Designing a small protein against coatomer subunit zeta

How does a small protein grip a surface that is oily and charged at once? This site on coatomer subunit zeta from Albugo mixes aromatic rings and methionines with a strand edge, basic side chains and acidic ones. A binder has to cover the oily parts while repaying polar groups for the water they lose.

Here is the target: MLQCVFVHSERYGALLTRYFDISIPLHARKQLEAVVERWWKRKRQEIDGSDKVMMCNQSYVLIRFLGELRVTLVGTGEYDEFVLHDVMGVLSAFLTTQLKKLTESAFLENYAAVVISLDEIIQCSHWESTELVPSSTRT

Here is our starting minibinder, 80 residues long: SPVRLRLSSRDVEAIAIRRDRAAIRYRGQRIRLHPVEERDNRIVYRDEESVDGLRFEAVAEEDEELGILELESLSATILN

Structure prediction before any mutation:
Amino acid sequence: MLQCVFVHSERYGALLTRYFDISIPLHARKQLEAVVERWWKRKRQEIDGSDKVMMCNQSYVLIRFLGELRVTLVGTGEYDEFVLHDVMGVLSAFLTTQLKKLTESAFLENYAAVVISLDEIIQCSHWESTELVPSSTRT
Amino acid sequence: SPVRLRLSSRDVEAIAIRRDRAAIRYRGQRIRLHPVEERDNRIVYRDEESVDGLRFEAVAEEDEELGILELESLSATILN
């Protein structure tokens, strides 16, 4: 299941925090957000703009930098890194088109449209789960 | 000698990491990587199958304080 989406900027911090799995208790949400922010604090001087892939406990985390925006997708179970990459591709294309400039001010000016469209992207997308250990090997 | 290229995660379609395995999606194929070395907080994964003359390598770093396993690098070796 896709657990959540975060959008951050360097200047304003958290711009969007959206949880799709409402069963996640508040303390677990705070812990996840804290881990991502502590990671960011340690790594921000070394970021080269590439996607960041990490596993946090049972959750899969994908981070992509889009101009001034840092976008984080978190998934569990069938929403592994392969699915998260596909979701991020769609989300990245949407943000690029909707905002025209990938800036924190453009994000805030379009906030309502982004939130509405984000829910549509997640609900209307079919995602195929990934298997890290193939059942069949070679021929 | 073999040529080694550093890749970003966007040079492949996707990459997934676990302590005991890793996988990439490259040209619509899932390529399995296996741990071949673990030292300190780093795990090196390597493709035992050379596909299209390439052998992939990934390196992950474990941060025990944060409880995360992070992809540090991805590379491919061009085999002759």
């Amino acid at each position: 299941m896709l657990q959540c989406v975060f959008v951050h900027s360097e200047r304003y911090g958290a711009l969007l925090t959206r949880y799709f799995d409402i069963s996640i208790p508040l303390h677990a949400r705070k812990q996840l957000e804290a881990v991502v922010e502590r990671w960011w604090k340690r790594k921000r001087q070394e970021i080269d703009g590439s996607d960041k892939v990490m596993m946090c406990n049972q959750s899969y985390v994908l981070i992509r930098f889009l101009g001034e925006l840092r976008v984080t997708l978190v998934g569990t179970g069938e929403y592994d890194e392969f699915v998260l990459h596909d979701v991020m591709g769609v989300l990245s294309a949407f943000l690029t088109t909707q905002l025209k400039k990938l800036t924190e001010s453009a994000f805030l000016e379009n906030y309502a449209a982004v939130v509405i469209s984000l829910d549509e992207i997640i609900q209307c997308s079919h995602w195929e789960s990934t298997e890290l250990v193939p059942s069949s090997t070679r021929t | 000698s073999p040529v080694r290229l550093r890749l970003s995660s966007r040079d492949v379609e996707a990459i997934a990491i676990r302590r005991d395995r890793a996988a990439i999606r490259y040209r619509g194929q899932r390529i399995r990587l296996h741990p071949v070395e673990e030292r300190d907080n780093r795990i090196v994964y390597r493709d035992e199958e050379s596909v299209d003359g390439l052998r992939f390598e990934a390196v992950a770093e474990e941060d025990e304080e944060l409880g995360i396993l992070e992809l540090e690098s991805l590379s491919a070796t061009i085999l002759n």

Every structure and outcome we discuss is computed, and none has been tested at the bench. Mutated residues always belong to the binder, and the residues they touch to the target. Each mutant is made from the running best and compared with it, beginning with the starting design.

We begin with A14W+R18L+L66Q. A14 rests on the target's F82 and H85, R18 lies against M55 and Y60 while pairing with E81, and L66 nestles against R38, W39 and R42. Predicted binding is much weaker, and the model cannot place the binder reliably. Crowding, a lost charge and a lost oily contact are all plausible causes.

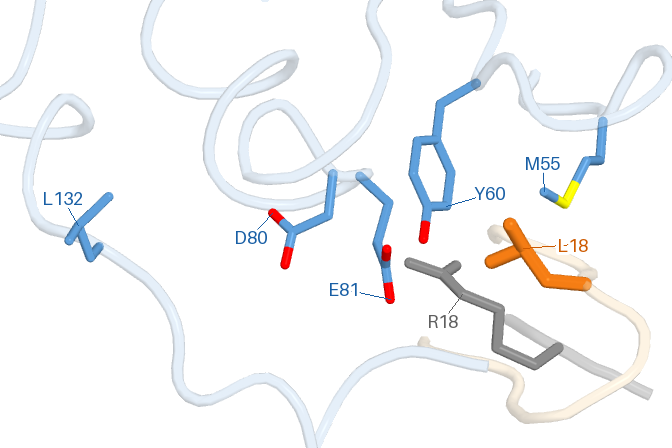
R18L near the target's M55, Y60 and E81, with the old side chain gray, the new one orange and target residues blue. Here and below, any dashes link polar atoms that lie close in one sampled model; a bond that most other predictions lack is treated as absent in the text.

Now take R10T+E13S+A14F. R10 pairs with the target's D51, though near the like charge of its R64; E13 grazes H85, and A14 sits on F82 and H85. The predicted loss is large, with no dependable complex. Both large rings at 14 accompany losses, which hints at limited room.

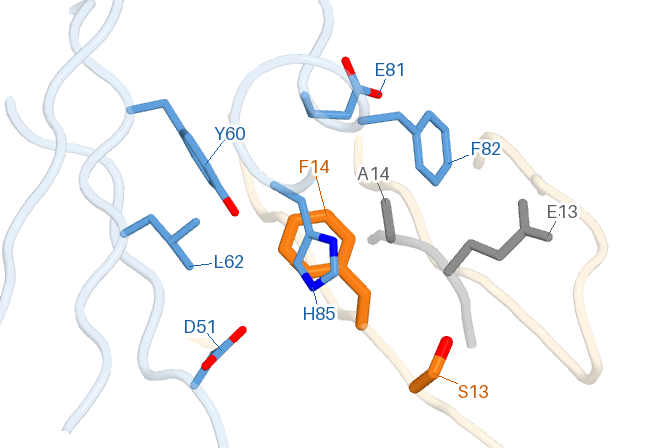
A14F and E13S with the target's E81, F82 and H85.

R10Q+R18I removes the arginines that pair with the target's D51 and E81. Predicted binding falls sharply, and no clear pose emerges. Neither replacement can form a salt bridge, a likely cost that we cannot divide between them.

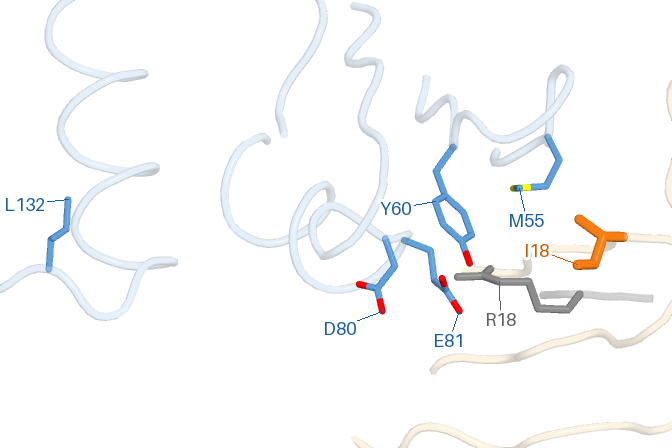
R18I beside the target's M55, Y60 and E81.

In R6M+R30K+E70K, R6 has no lasting contact and R30 leans on the target's F82. E70 hydrogen-bonds to W39, touches M54 and pairs with K43. This is a large predicted loss, leaving the binding mode uncertain. Lysine at 70 would face another lysine, so repulsion is a reasonable suspect.

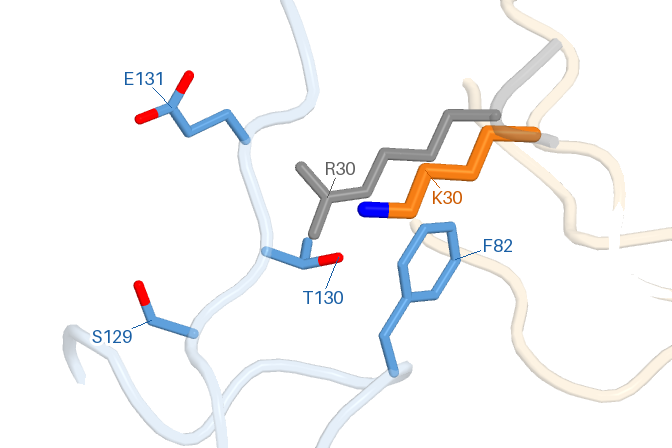
R30K near the target's F82, overlaid on the earlier design's pose.

Next comes V3R+E13D+D47A. V3 and D47 make no regular contact, and E13 only brushes the target's H85. Predicted binding is stronger, and this becomes the running best. The new R3 and A47 stay clear of the target and D13 still brushes H85, so the contacts do not explain the gain.

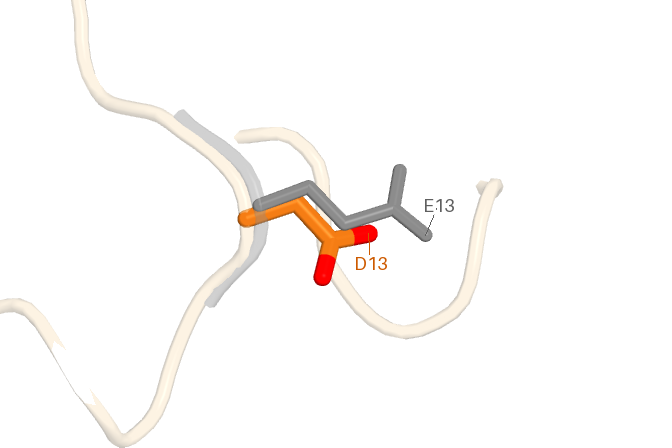
E13D, with no target residue close enough to draw.

Consider I15H+I17N+I68M. I15 skims the target's V53, E81, F82 and H85, the backbone of I17 hydrogen-bonds to E81, and I68 lies against W39 and C56. Predicted binding drops steeply, with no settled pose. Two polar substitutions may unsettle the binder's strand, and methionine may fit less snugly than isoleucine.

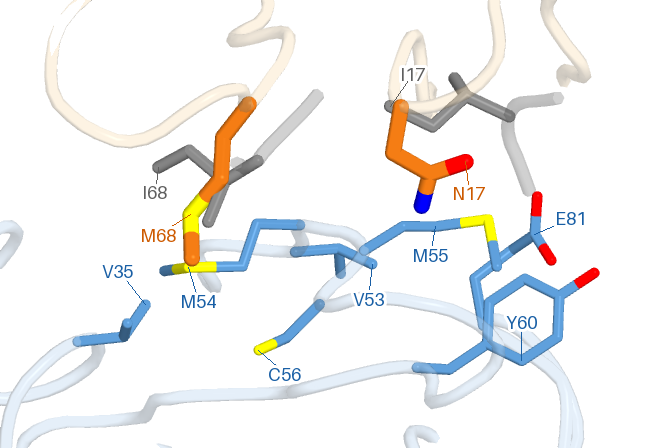
I68M and I17N with the target's M54, C56 and E81.

R25I+L66V+I68W alters R25, which covers the target's F82 and pairs with D86, along with both oily residues on W39. The result is a large predicted loss and no credible placement. Isoleucine cannot keep the salt bridge, valine may fall short, and tryptophan may crowd the site.

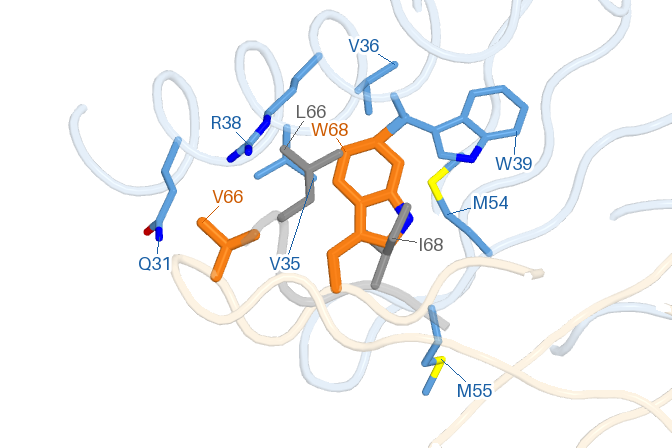
I68W and L66V near the target's V35, R38 and W39.

With L69F+E70D we move along that strand. L69 hydrogen-bonds to the target's M55, backbone to backbone, while E70 reaches W39, M54 and K43. Predicted binding is far weaker, and the pose is unresolved. Aspartate keeps the charge but is one carbon shorter, so reach may matter, though the new ring could also be responsible.

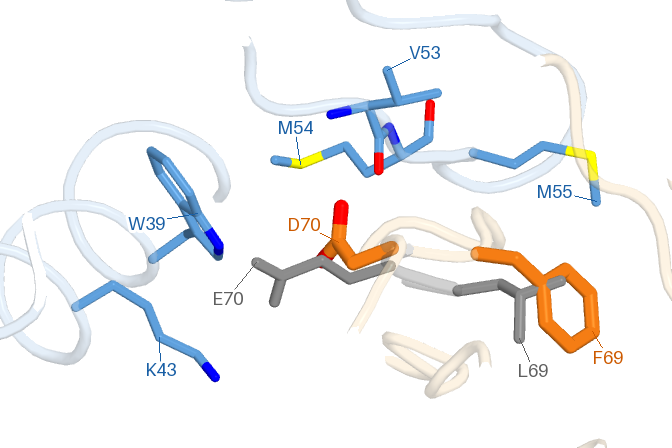
E70D and L69F near the target's W39, K43 and M55, overlaid on the earlier pose.

G67S+L69M+L71Q changes three residues whose backbones bond to the target's N57, M55 and V53, respectively; L71 also rests against V53. Predicted binding is about the same, so the running best stays. M69 and Q71 keep their backbone bonds, while S67 makes only glancing contact. Backbone pairing can evidently survive some side-chain changes.

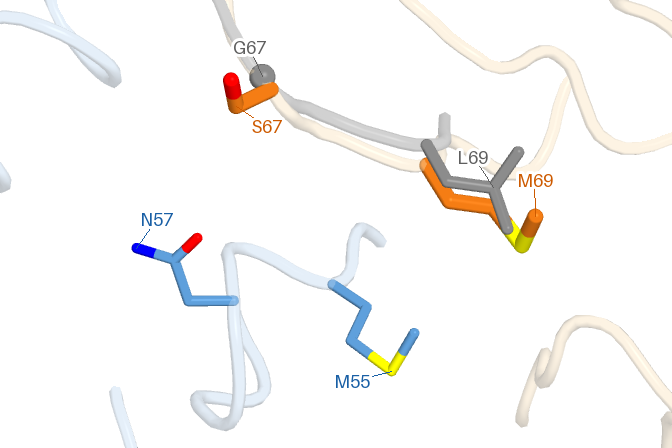
L69M and G67S beside the target's M55 and N57.

In S9D+A16P, S9 hydrogen-bonds to the backbone of the target's D51, and A16 sits against E81 and F82. We get a large predicted loss without a trustworthy pose. Aspartate would bring acid next to acid, and proline lacks the amide hydrogen a strand normally uses; either could be costly.

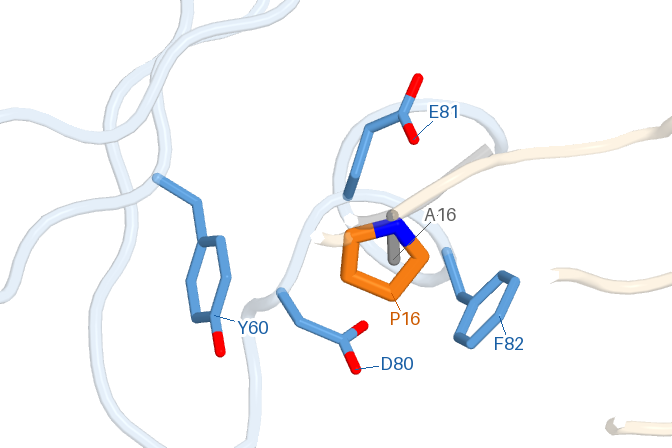
A16P near the target's Y60, E81 and F82.

I24N+I68Q replaces one isoleucine that grazes the target's F82 and another that contacts W39 and C56. Predicted binding weakens greatly, and the binder finds no definite position. Amides are probably poor substitutes in these oily surroundings.

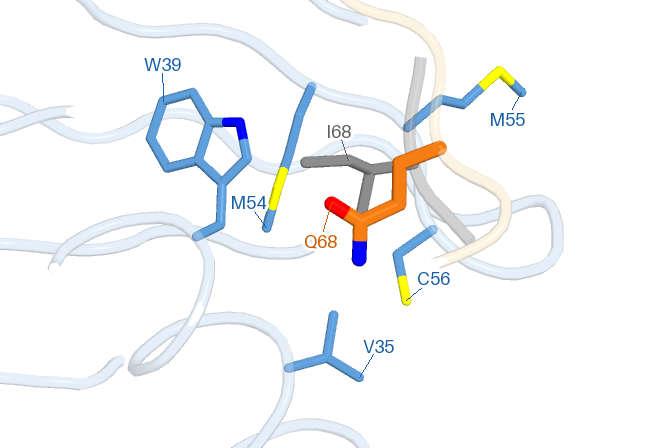
I68Q with the target's W39, M54 and C56.

Now R18V+A23Y+L66F. R18 spans the target's M55, Y60 and E81, A23 lightly touches F82, and L66 meets R38, W39 and R42. The predicted loss is severe, with no reliable complex. All three oily replacements at 18 accompany losses, suggesting a need for arginine's length or charge, although the two added rings may simply not fit.

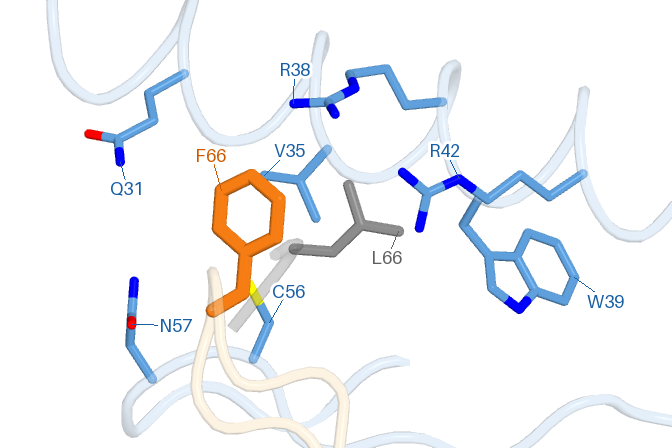
L66F near the target's R38, W39 and R42, overlaid on the earlier pose.

For D13Q+R30S+I68L, the old residues touch the target's H85 faintly, F82, and W39 with C56, respectively. Predicted binding is much weaker, and the arrangement is uncertain. Serine is probably too short to cover F82, and even leucine may miss the shape isoleucine offers at 68.

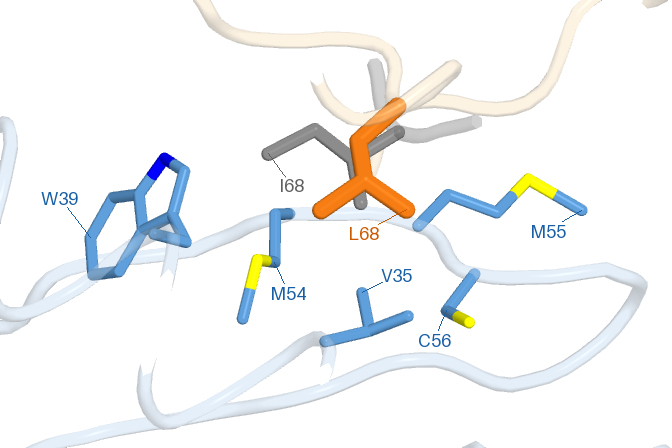
I68L against the target's W39 and C56.

S9T+V12L changes S9, which contacts the target's D51 and bonds to its backbone, and V12, which has no consistent partner. This is a predicted gain, and we carry both mutations forward. T9 keeps the D51 contacts, and L12 stays off the interface. Elsewhere, the binder's A16 gains contact with the target's Y60, while its R18 and E72 lose salt bridges to E81 and K43. A subtle reseating may be the reason, but neither mutation can claim the credit alone.

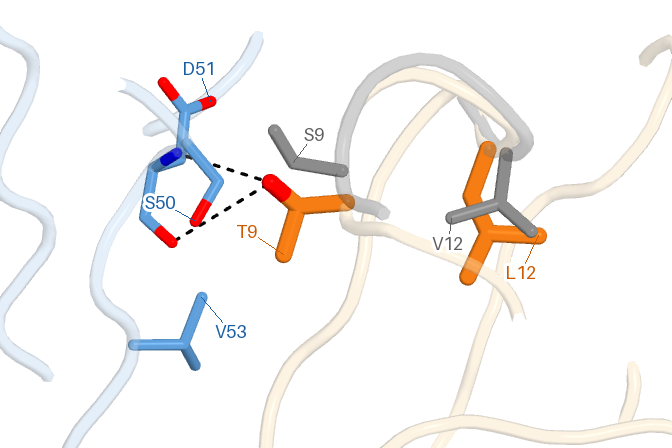
S9T and V12L near the target's S50, D51 and V53.

In R25F+E65H+L69V, R25 engages the target's F82 and D86, E65 pairs with R38 and R42, and L69 bonds to the M55 backbone. Predicted binding falls a long way, with no convincing pose. Giving up charged partners for both target helices is a likely cause.

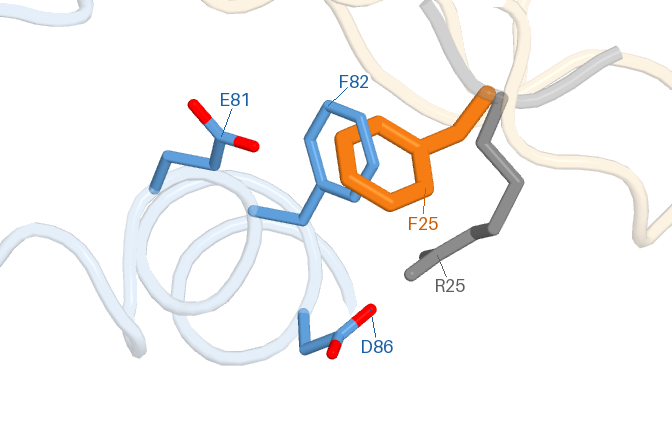
R25F near the target's F82 and D86, overlaid on the earlier pose.

Take S8T+A14G+E72K. S8 and E72 currently have no stable contact, and A14 rests on the target's F82 and H85. Predicted binding is essentially unchanged, and the mutations are set aside. T8 grazes S50, G14 touches its partners only lightly, and K72 approaches the like charge of K43. The binder's R18 regains E81 and hydrogen-bonds to Y60, while its A16 loses Y60 and its R30 loses a salt bridge to E81. These shifts may cancel.

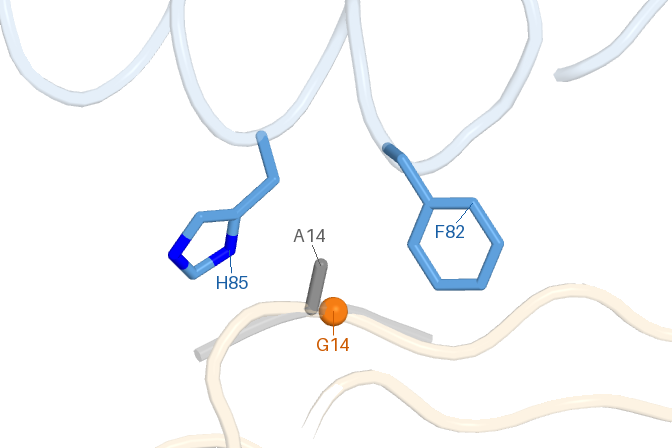
A14G beside the target's F82 and H85.

In S8T+I17V+I24L, S8 is free of the target, I17 now lies against M54, and I24 skims F82. Predicted binding holds level, leaving the running best in place. T8 stays free, V17 makes only light contacts, L24 still skims F82, and the binder's E72 regains the target's K43. Staying oily may suffice at 17 and 24, where asparagine accompanied losses.

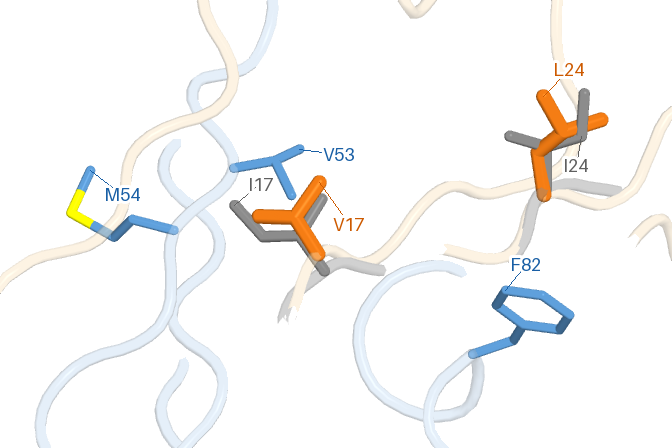
I17V and I24L with the target's V53, M54 and F82.

R19L+R25H+G67L changes R19, which brushes the target's M55; R25, on F82 and D86; and G67, now in light contact with M55, C56 and N57. The predicted loss is large, with no assured pose. Histidine probably cannot replace the D86 salt bridge, and leucine may be too bulky where serine was tolerated.

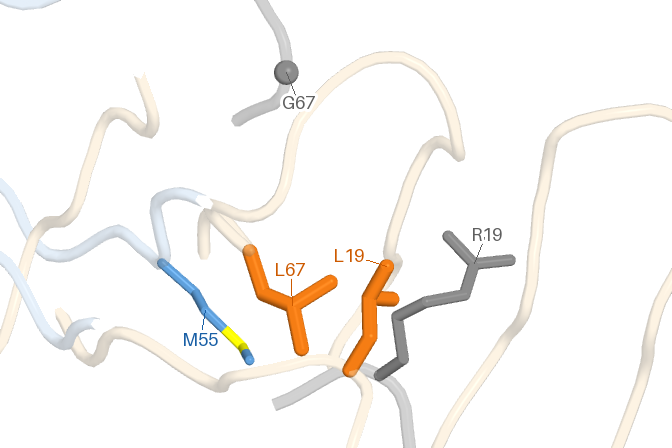
G67L and R19L near the target's M55, overlaid on the earlier pose.

The overall best therefore carries V3R+S9T+V12L+E13D+D47A. Its predicted binding is much stronger than the starting design's, and its interface is modelled with confidence.

Here is its sequence: SPRRLRLSTRDLDAIAIRRDRAAIRYRGQRIRLHPVEERDNRIVYRAEESVDGLRFEAVAEEDEELGILELESLSATILN

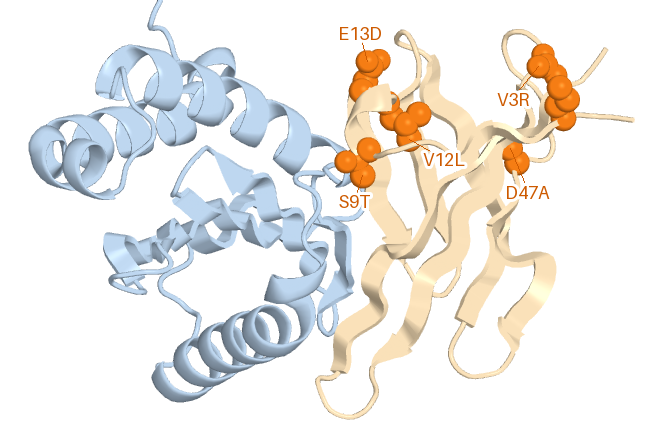
The final complex, with the target pale blue, the binder pale orange and side chains that differ from the start as orange spheres.

So what does this target want? Since mutations always came in groups, preferences at single positions are inferences. The predictions favor a binder strand whose positions 69 and 71 pair through the backbone with the target's M55 and V53. Beside it, they favor the binder's L66 and I68 on the target's W39, with acids at 63, 65 and 70 facing R38, R42 and K43. Glutamate at 70 seems to supply both reach and charge.

Around the target's F82, they favor small binder residues at 14, 16 and 23, ringed by arginines at 18, 25 and 30. These lay their long chains on M55, Y60 and F82 and, in the final model, pair with E78, D86 and E81, respectively. A hydroxyl at binder position 9 suits the target's D51, and oily residues suit positions 17 and 24.

The predictions argue against large rings where alanine sits, proline at 16, stripping those arginines, and even modest swaps at 66, 68 or 70. They favor preserving that central fit and making changes at its margins and beyond, where both predicted gains arose.